The target is the photolyase/cryptochrome alpha/beta domain of Escherichia coli deoxyribodipyrimidine photo-lyase.

Target sequence: TTHLVWFRQDLRLHDNLALAAACRNSSARVLALYIATPRQWATHNMSPRQAELINAQLNGLQIALAEKGIPLLFREVDDFVASVEIVKQVCAENSVTHLFYNYQYEVNERARDVEVERALRNVVCEGFDDSVI

Starting antibody Fv, with heavy (HC) and light (LC) chains each numbered sequentially: VH: QVQLQQSGPRLVRPSQTLSLTCAISGDSISNPFRRWSWIRQSPSRGLEWLGRTISRGTEYNKYAVSVESRITVNPDTSRNQFTLQLNSVTPEDTALYYCARTNLEDYDSGVFDYWGQGTLVTVSS VL: QSALTQPASVSGSPGQSITISCTGTSSDNVRIHYVHWYQQHPDKAPKVLLYEVSKRPSGVSSRFSGSKSGNTASLTISGLQAEDQADYHCQSLDAQNRIVFGGGTKLTVL

Structure prediction before any mutation:
Amino acid sequence: TTHLVWFRQDLRLHDNLALAAACRNSSARVLALYIATPRQWATHNMSPRQAELINAQLNGLQIALAEKGIPLLFREVDDFVASVEIVKQVCAENSVTHLFYNYQYEVNERARDVEVERALRNVVCEGFDDSVI
Amino acid sequence: QVQLQQSGPRLVRPSQTLSLTCAISGDSISNPFRRWSWIRQSPSRGLEWLGRTISRGTEYNKYAVSVESRITVNPDTSRNQFTLQLNSVTPEDTALYYCARTNLEDYDSGVFDYWGQGTLVTVSS
Amino acid sequence: QSALTQPASVSGSPGQSITISCTGTSSDNVRIHYVHWYQQHPDKAPKVLLYEVSKRPSGVSSRFSGSKSGNTASLTISGLQAEDQADYHCQSLDAQNRIVFGGGTKLTVL
């Protein structure tokens, strides 16, 4: 059994419902995935400082995950549409049986998530309402 | 102790809407590790999963292909319950209807660990 | 017809072992990757018997065991007892992660 945690904006170990669900079964292999979309960032006028902050968060996340024996896979694509194929490819290459993620609620992100779930075959997909208050 | 208590009419006329309610005690519909389903049982088709909802509203609902054009499952967090609405019923919808819970804290997949008592719904004129 | 095929009935005598099969079809995109089994006594709701092929919830006798080979999952009941007389249902997922059940098997203890 191989669990894949797909990180988007929830770049943290603490209070992460998708990560907690993926790690519940101690006998499961757990992998993590982050997909960078630089073109999407440019479309939303992301500053160089904001990009630097995300990179710092990713570095910290990778170190913390490694301490738990969880590799963080990193991929880069132009946009959300290309992300669907990357998720499919990573799942196939790693024999992923379960995909875990925390919901996003903006239109483009939601459409991407729906398409990923539709495109994946024989992978159990579980999303969580991981609200931070 | 978790209990799922069902209610709703037992006789529905063809072309009308079948409506059932499942009240939850001993657990919270708002728990993000829970999924809430309706399942029906008939002699000709056995158990048949119909659909499920989560506490976040209906946009992430899943439904069985056979009923997806006619079904709505709605959470009601204020009353700690969820409902089934099945539109345009025919006699083929006659079945014993169950609500059931999936608990992702204890299981990696969709295991139904608590079920309601069942409601036999007859669709007949 | 169900996407998971079970025998309609099986029977056995007290003390014997019996096996109930649950077979998916690749043409319907049903996969026996994560099969769950439910026991249902008359006039009662189904109860989890085994999950994820072979795991037993707390309180379920070790007389119940499960296995999978190819596209067939099997439930084995050893040391058959009168209270084992019930309907048994298998459950899995289709390729789109929708829940599917077998047609059910009526077990008669002779």

All structures and binding effects described here are computed predictions, not experimental measurements.

The first design mutates HC Asp106 to Lys, HC Asp108 to Pro, LC Tyr34 to Phe and LC Gln96 to Asn. On the target, whose residues carry no chain label, Arg24 hydrogen-bonds to the HC Asp106 backbone. HC Asp108 salt-bridges Arg24 and hydrogen-bonds to Asn25 and His98, LC Tyr34 rests against His98, and LC Gln96 grazes Arg121. The result scores level with the start, which remains the working design. HC Pro108 contacts His98, LC Phe34 covers Asn122 through Val124, and LC Asn96 bonds to Arg118. In a shifted pose, these gains may offset the lost bonds to Arg24.

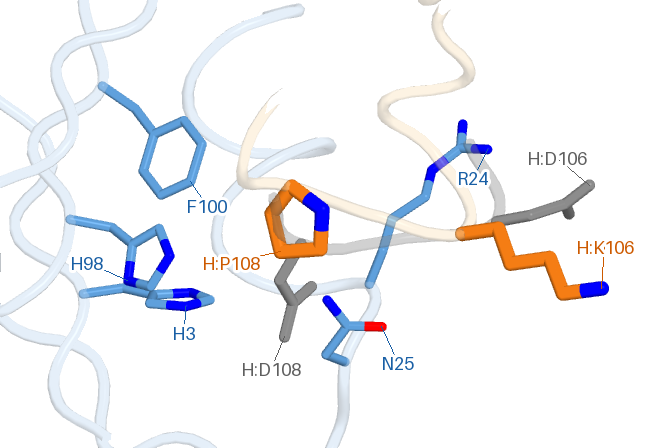
HC Asp108 to Pro and HC Asp106 to Lys near Arg24, Asn25 and His98, with old side chains gray, new ones orange and target residues blue. Throughout, dashed lines are the polar contacts of just the one model drawn; only those that persist from model to model count as bonds in the text.

Next come HC Glu105 to Asp, LC Arg31 to Phe and LC Asn97 to Gln. The original residues respectively brush Arg24, lean on Asn122 and hydrogen-bond to the Val123 backbone. The modelled interface improves, and all three mutations enter the working design. The HC Asp105 backbone bonds to Arg24, LC Phe31 lies across Arg121 through Val123, and LC Gln97 bonds to the backbones of Val123 and Cys125. A broad ring and a longer amide plausibly suit this loop and strand, though their contributions cannot be separated here.

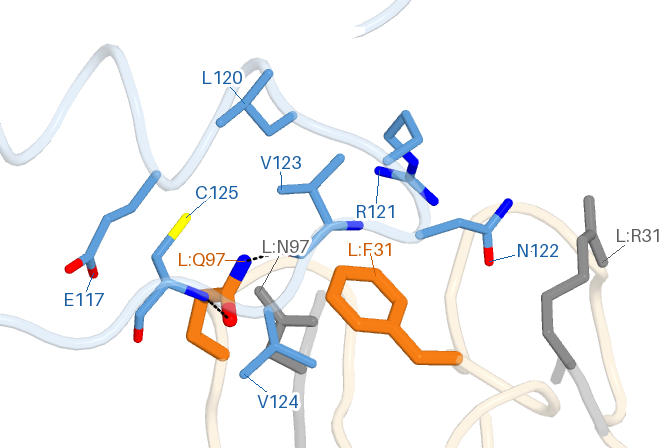
LC Asn97 to Gln and LC Arg31 to Phe beside target Glu117 and Leu120 through Cys125.

The third design combines HC Tyr107 to Gln with LC Asp28 to Ser, LC Asn29 to Gly and LC Gln97 to Tyr. HC Tyr107 skims Arg24, while Arg121 bonds to the LC Asp28 backbone and lightly meets LC Asn29. LC Gln97 holds Val123 and Cys125. The set is predicted to destabilize the complex severely and is dropped. No reliable pose emerges, so contacts cannot explain the result.

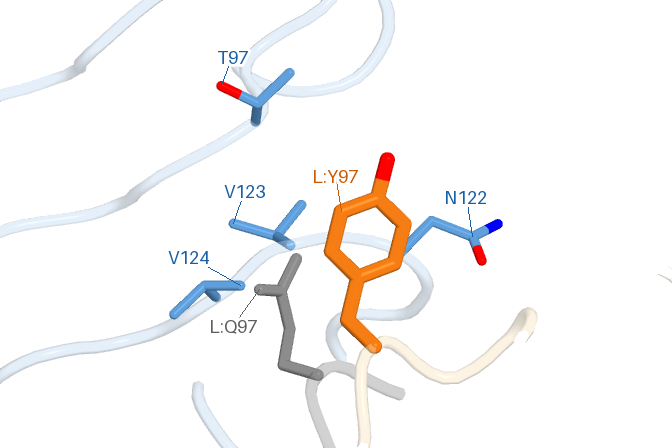
LC Gln97 to Tyr near target Thr97 and Asn122 through Val124, with the old binder overlaid on the new pose.

Another design makes HC Glu59 to Arg, HC Asp108 to Pro, LC Phe31 to Lys and LC Gln97 to Asn. The two acids salt-bridge Arg110 and Arg24, respectively, and the LC pair engages Glu117, Arg121 through Val123, and Cys125. The combination is computed to be probably unfavorable and is not kept. Both salt bridges disappear, LC Lys31 trades some packing for backbone hydrogen bonds, and LC Asn97 contacts only Glu117. Releasing Cys125 could be part of the cost.

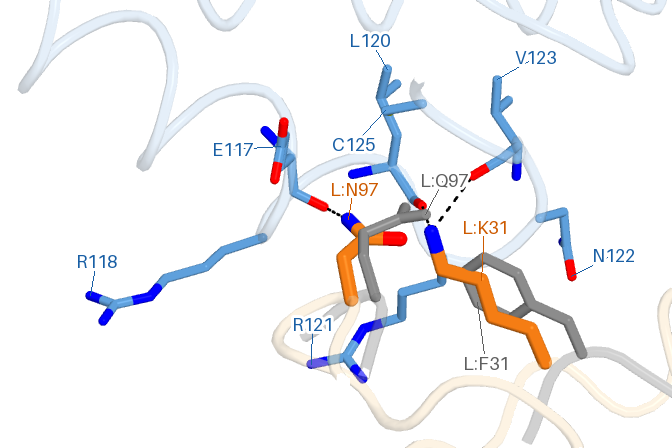
LC Gln97 to Asn and LC Phe31 to Lys around target Glu117, Arg121, Val123 and Cys125.

LC Tyr34 to Ser, on its own, replaces a ring that sits against His98 and Val124. This scores below the working design, so tyrosine stays. Serine scarcely reaches Val124, and HC contacts with Tyr103, Gln104 and Arg110 also lapse. The small side chain probably leaves space that the ring filled.

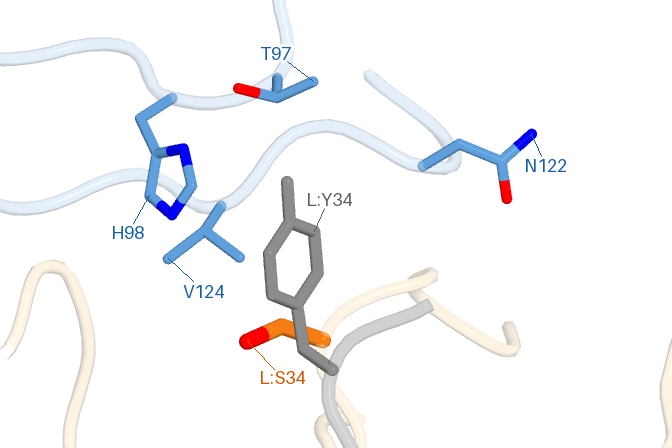
LC Tyr34 to Ser among target Thr97, His98, Asn122 and Val124.

LC Tyr34 to Ser now appears with HC Asp108 to Gln and LC Gln97 to Leu. Between them, the old residues hold Arg24, His98 and Val123 through Cys125, among others. The modelled interface deteriorates sharply, and nothing is retained. The antibody cannot be placed with confidence, leaving the cause uncertain, although leucine has no side-chain group able to hydrogen-bond to the target backbone.

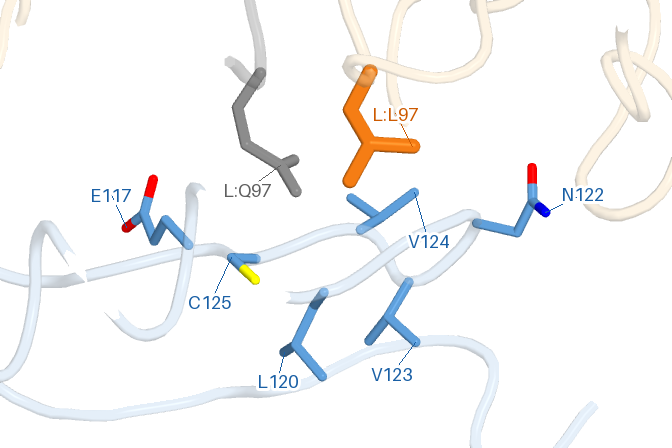
LC Gln97 to Leu near target Glu117, Val123 and Cys125.

The seventh design takes HC Asp105 to Trp, LC Tyr34 to Leu, LC Leu93 to Val and LC Gln97 to Leu. Beforehand, the first bonds to Arg24, the middle two touch Val124, and the last bonds to Val123 and Cys125. It scores far below the working design and is discarded. With no trustworthy pose, disruption around Val124 is only a possible explanation.

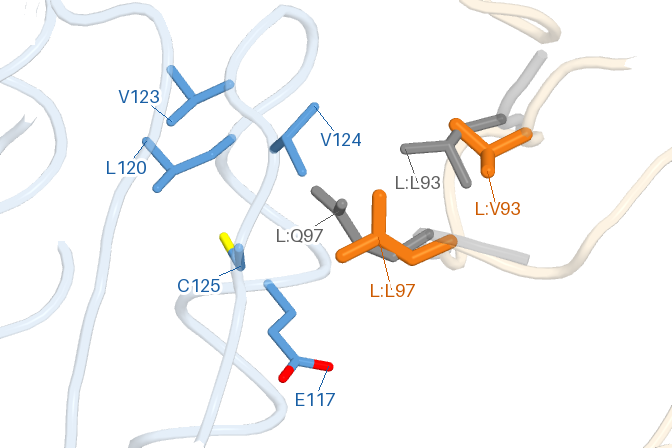
LC Gln97 to Leu and LC Leu93 to Val beside target Glu117 and Val123 through Cys125.

HC Glu59 to Arg is then tested alone, reversing the charge of a residue salt-bridged to Arg110. It is predicted to stabilize the complex slightly and joins the working design. The arginine lies against Tyr105. Its long side chain and flat guanidinium group suit aromatic surfaces, which may just outweigh the lost ion pair.

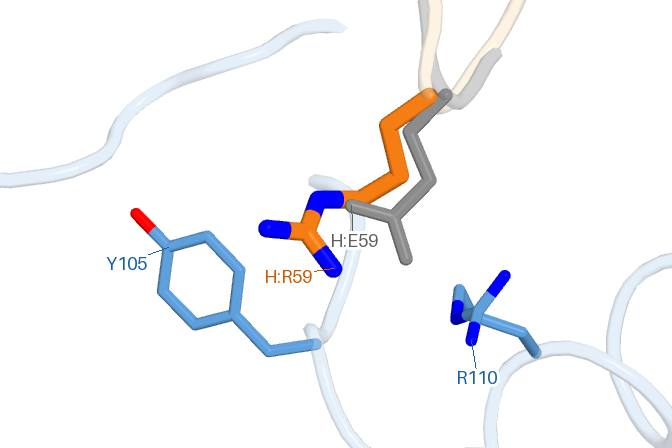
HC Glu59 to Arg with target Tyr105 and Arg110.

On that background come HC Tyr60 to Arg, HC Asp108 to Pro, LC Tyr34 to Phe and LC Pro57 to Ala. HC Tyr60 touches Tyr103, Arg110 and Asp129, and HC Asp108 engages Arg24, Asn25 and His98. LC Tyr34 now bonds to the Thr97 and Asn122 backbones, while LC Pro57 has no persistent partner. The computed effect is about neutral, and the working design stands. HC Arg60 bonds to the Gln104 backbone but approaches the positive Arg110, HC Pro108 only brushes His98, and LC Phe34 keeps ring contacts without the hydroxyl. Gains and losses apparently cancel.

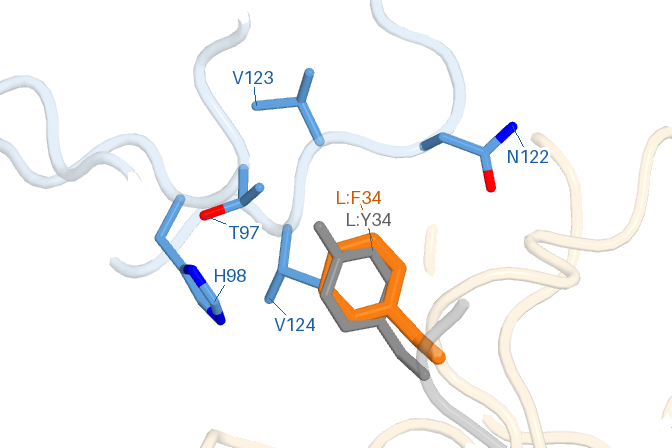
LC Tyr34 to Phe near target Thr97, His98, Asn122 and Val124.

The tenth design changes LC Asn29 to Asp, LC Phe31 to Lys, LC Tyr34 to Phe and LC Gln97 to Asn, four residues that together line Arg121 through Cys125. The mutations are computed to be unfavorable and are left behind. LC Asp29 loses Arg121, LC Lys31 makes backbone bonds but covers less of the loop, and LC Asn97 bonds to Cys125 without Val123. Extra hydrogen bonds from a flexible lysine may be poor compensation for that looser fit.

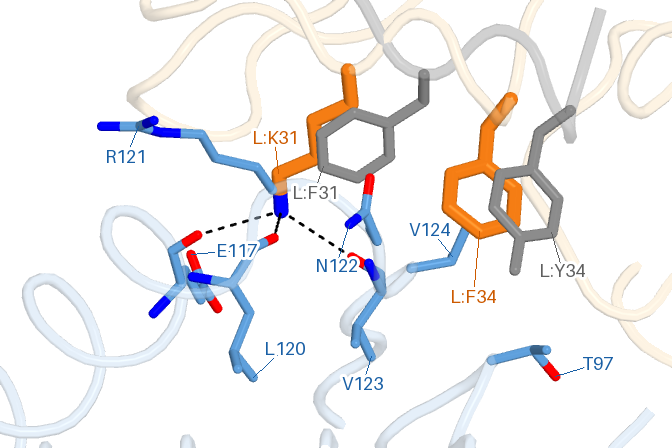
LC Phe31 to Lys and LC Tyr34 to Phe around target Thr97, Glu117 and Leu120 through Val124.

HC Tyr60 to Arg, HC Asp108 to Pro and LC Tyr34 to Phe return, joined by LC His33 to Asp. The histidine rests on Asn122, and the other three have partners including Tyr103, Arg24 and Thr97, respectively. This scores above the working design and replaces it. LC Asp33 hydrogen-bonds to Asn122 through both backbone and side chain, LC Phe34 and HC Pro108 meet His98, and HC Asp105 now holds Arg24. Since the three shared mutations were neutral alongside LC Pro57 to Ala, LC Asp33 is a likely contributor, though it is not tested alone.

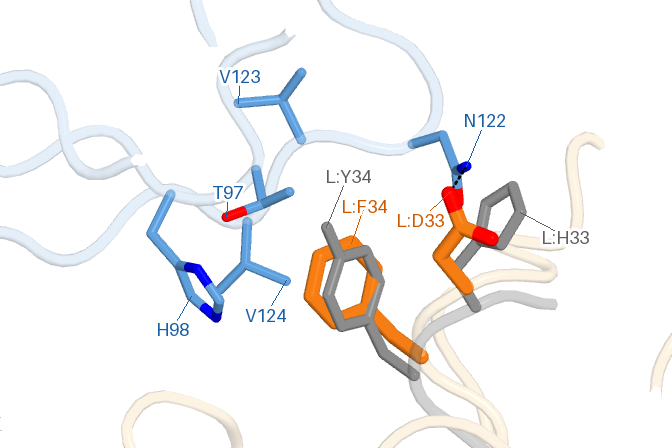
LC Tyr34 to Phe and LC His33 to Asp beside target Thr97, His98, Asn122 and Val124.

The following design makes HC Pro108 to Asn, LC Phe31 to Leu, LC Phe34 to His and LC Gln97 to Trp. These residues collectively cover Thr97, His98 and Arg121 through Cys125. A large destabilization is predicted, and none is adopted. HC Asn108 bonds to His3, LC Leu31 retains only Asn122, and LC His34 only Val124. LC Trp97 makes broad contact but loses the bonds to Val123 and Cys125, suggesting that added bulk there cannot make up for the combined losses.

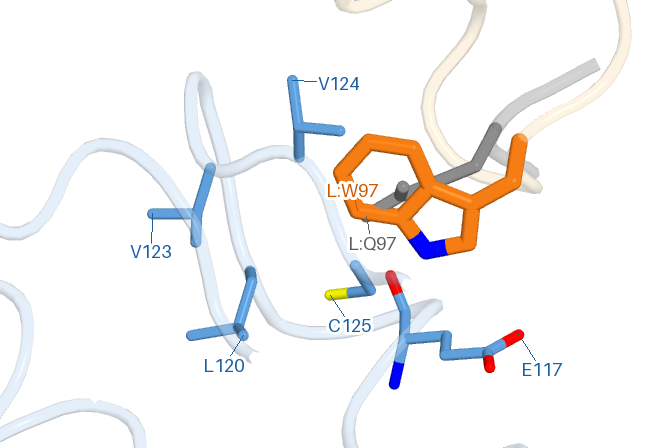
LC Gln97 to Trp near target Glu117, Leu120 and Val123 through Cys125.

LC Gln97 to Asn, by itself, shortens the side chain bonded to the Val123 and Cys125 backbones by one methylene. The modelled interface deteriorates, so glutamine remains. Asparagine keeps the Val123 bond and touches Glu117, but releases Cys125. Because the amide chemistry is unchanged, reach is the likely difference.

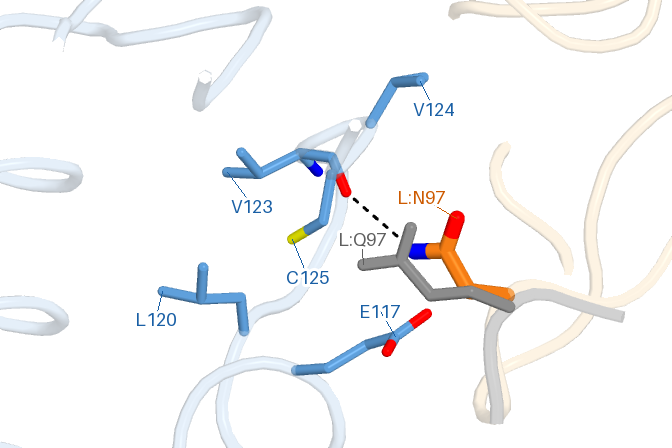
LC Gln97 to Asn with target Glu117, Val123 and Cys125.

LC Gln97 to Asn is next combined with LC Phe31 to Met and LC Phe34 to Tyr. Besides the glutamine's backbone bonds, this involves ring contacts with Thr97, His98 and Arg121 through Val124. The design is computed to be strongly unfavorable and is set aside. LC Met31 loses Arg121, LC Tyr34 gains backbone bonds but loses His98, and LC Asn97 holds only Cys125. The drop exceeds that for asparagine alone, implicating one or both added mutations.

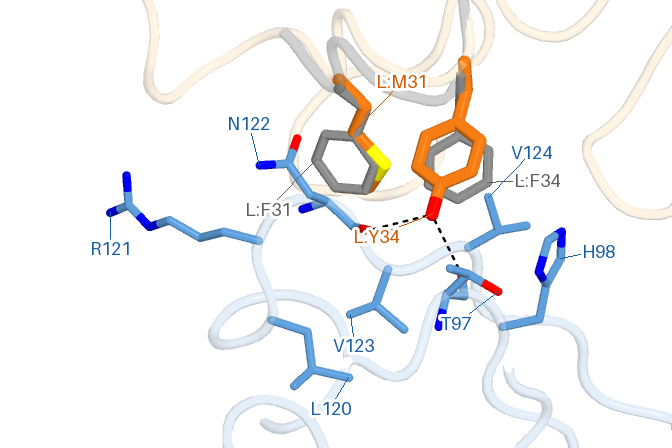
LC Phe34 to Tyr and LC Phe31 to Met around target Thr97, His98 and Arg121 through Val124.

HC Arg60 to Tyr replaces a residue that contacts Tyr103, bonds to the Gln104 backbone and sits near Arg110. Predicted stability is essentially unchanged, and arginine stays. Tyrosine preserves the first two interactions, adds Tyr105 and Asp129, and removes the like-charge pairing, but HC Arg56 loses backbone bonds to Asp129 and Ser131. These effects may balance.

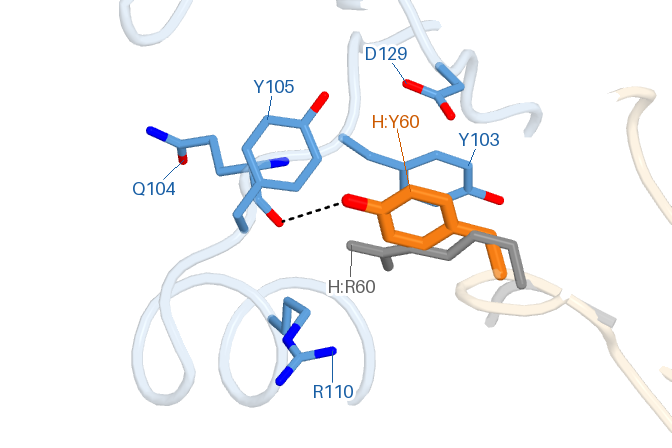
HC Arg60 to Tyr among target Tyr103, Gln104, Tyr105, Arg110 and Asp129.

A further design mutates HC Thr102 to Glu, LC Asn29 to Asp and LC Phe31 to Lys. Only the phenylalanine has steady target contacts, along Arg121 through Val123. This scores below the working design and is not carried forward. Neither new acid engages the target, while LC Lys31 exchanges packing for bonds to the Leu120 and Arg121 backbones. Losing the ring is the simplest explanation, although the added charges could act indirectly.

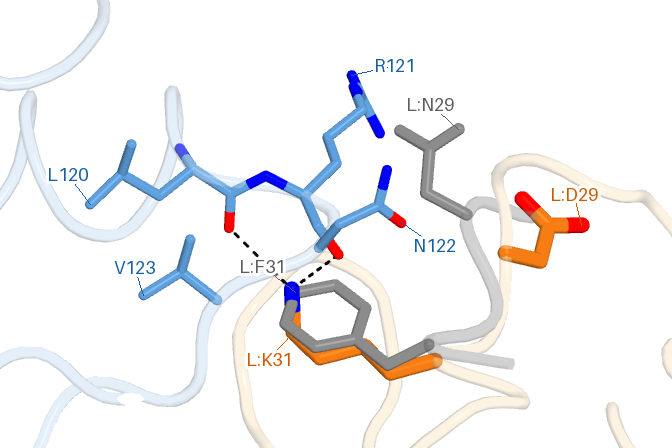
LC Phe31 to Lys and LC Asn29 to Asp beside target Leu120 through Val123.

The best design overall is the eleventh, which scores far above the start and has a confidently predicted interface. It carries HC Glu59 to Arg, Tyr60 to Arg, Glu105 to Asp and Asp108 to Pro, together with LC Arg31 to Phe, His33 to Asp, Tyr34 to Phe and Asn97 to Gln.

Final sequence: VH: QVQLQQSGPRLVRPSQTLSLTCAISGDSISNPFRRWSWIRQSPSRGLEWLGRTISRGTRRNKYAVSVESRITVNPDTSRNQFTLQLNSVTPEDTALYYCARTNLDDYPSGVFDYWGQGTLVTVSS VL: QSALTQPASVSGSPGQSITISCTGTSSDNVFIDFVHWYQQHPDKAPKVLLYEVSKRPSGVSSRFSGSKSGNTASLTISGLQAEDQADYHCQSLDAQQRIVFGGGTKLTVL

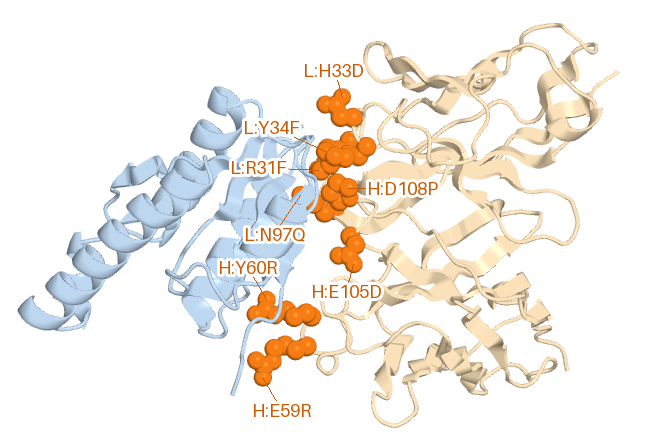
The whole final complex, with the target pale blue, the binder pale orange and side chains that differ from the start as orange spheres.

The predictions favor a binder that closely follows the target from Arg121 to Cys125. The clearest preferences are glutamine at LC 97, long enough to bond to both Val123 and Cys125, and phenylalanine or tyrosine at LC 34, against Val124. Evidence from combined mutations also favors phenylalanine at LC 31, across the loop, and aspartate at LC 33, bonding to Asn122.

On the HC side, the predictions slightly favor arginine at position 59, against Tyr105, and accept arginine or tyrosine at position 60, against Tyr103. Proline is tolerated at HC 108, and HC Asp105 supplies an acidic partner for Arg24. The modelled interface also rests on positions never varied here: hydrophobic HC Phe33 and HC Leu104 around Phe128, and basic HC Arg35, HC Arg56 and HC Lys62 paired with Glu126, Asp129 and Glu117. The predictions argue against shrinking LC 34 to serine, exchanging the LC 31 ring for a flexible or aliphatic side chain, and giving LC 97 a shorter amide or a bulky hydrophobic group.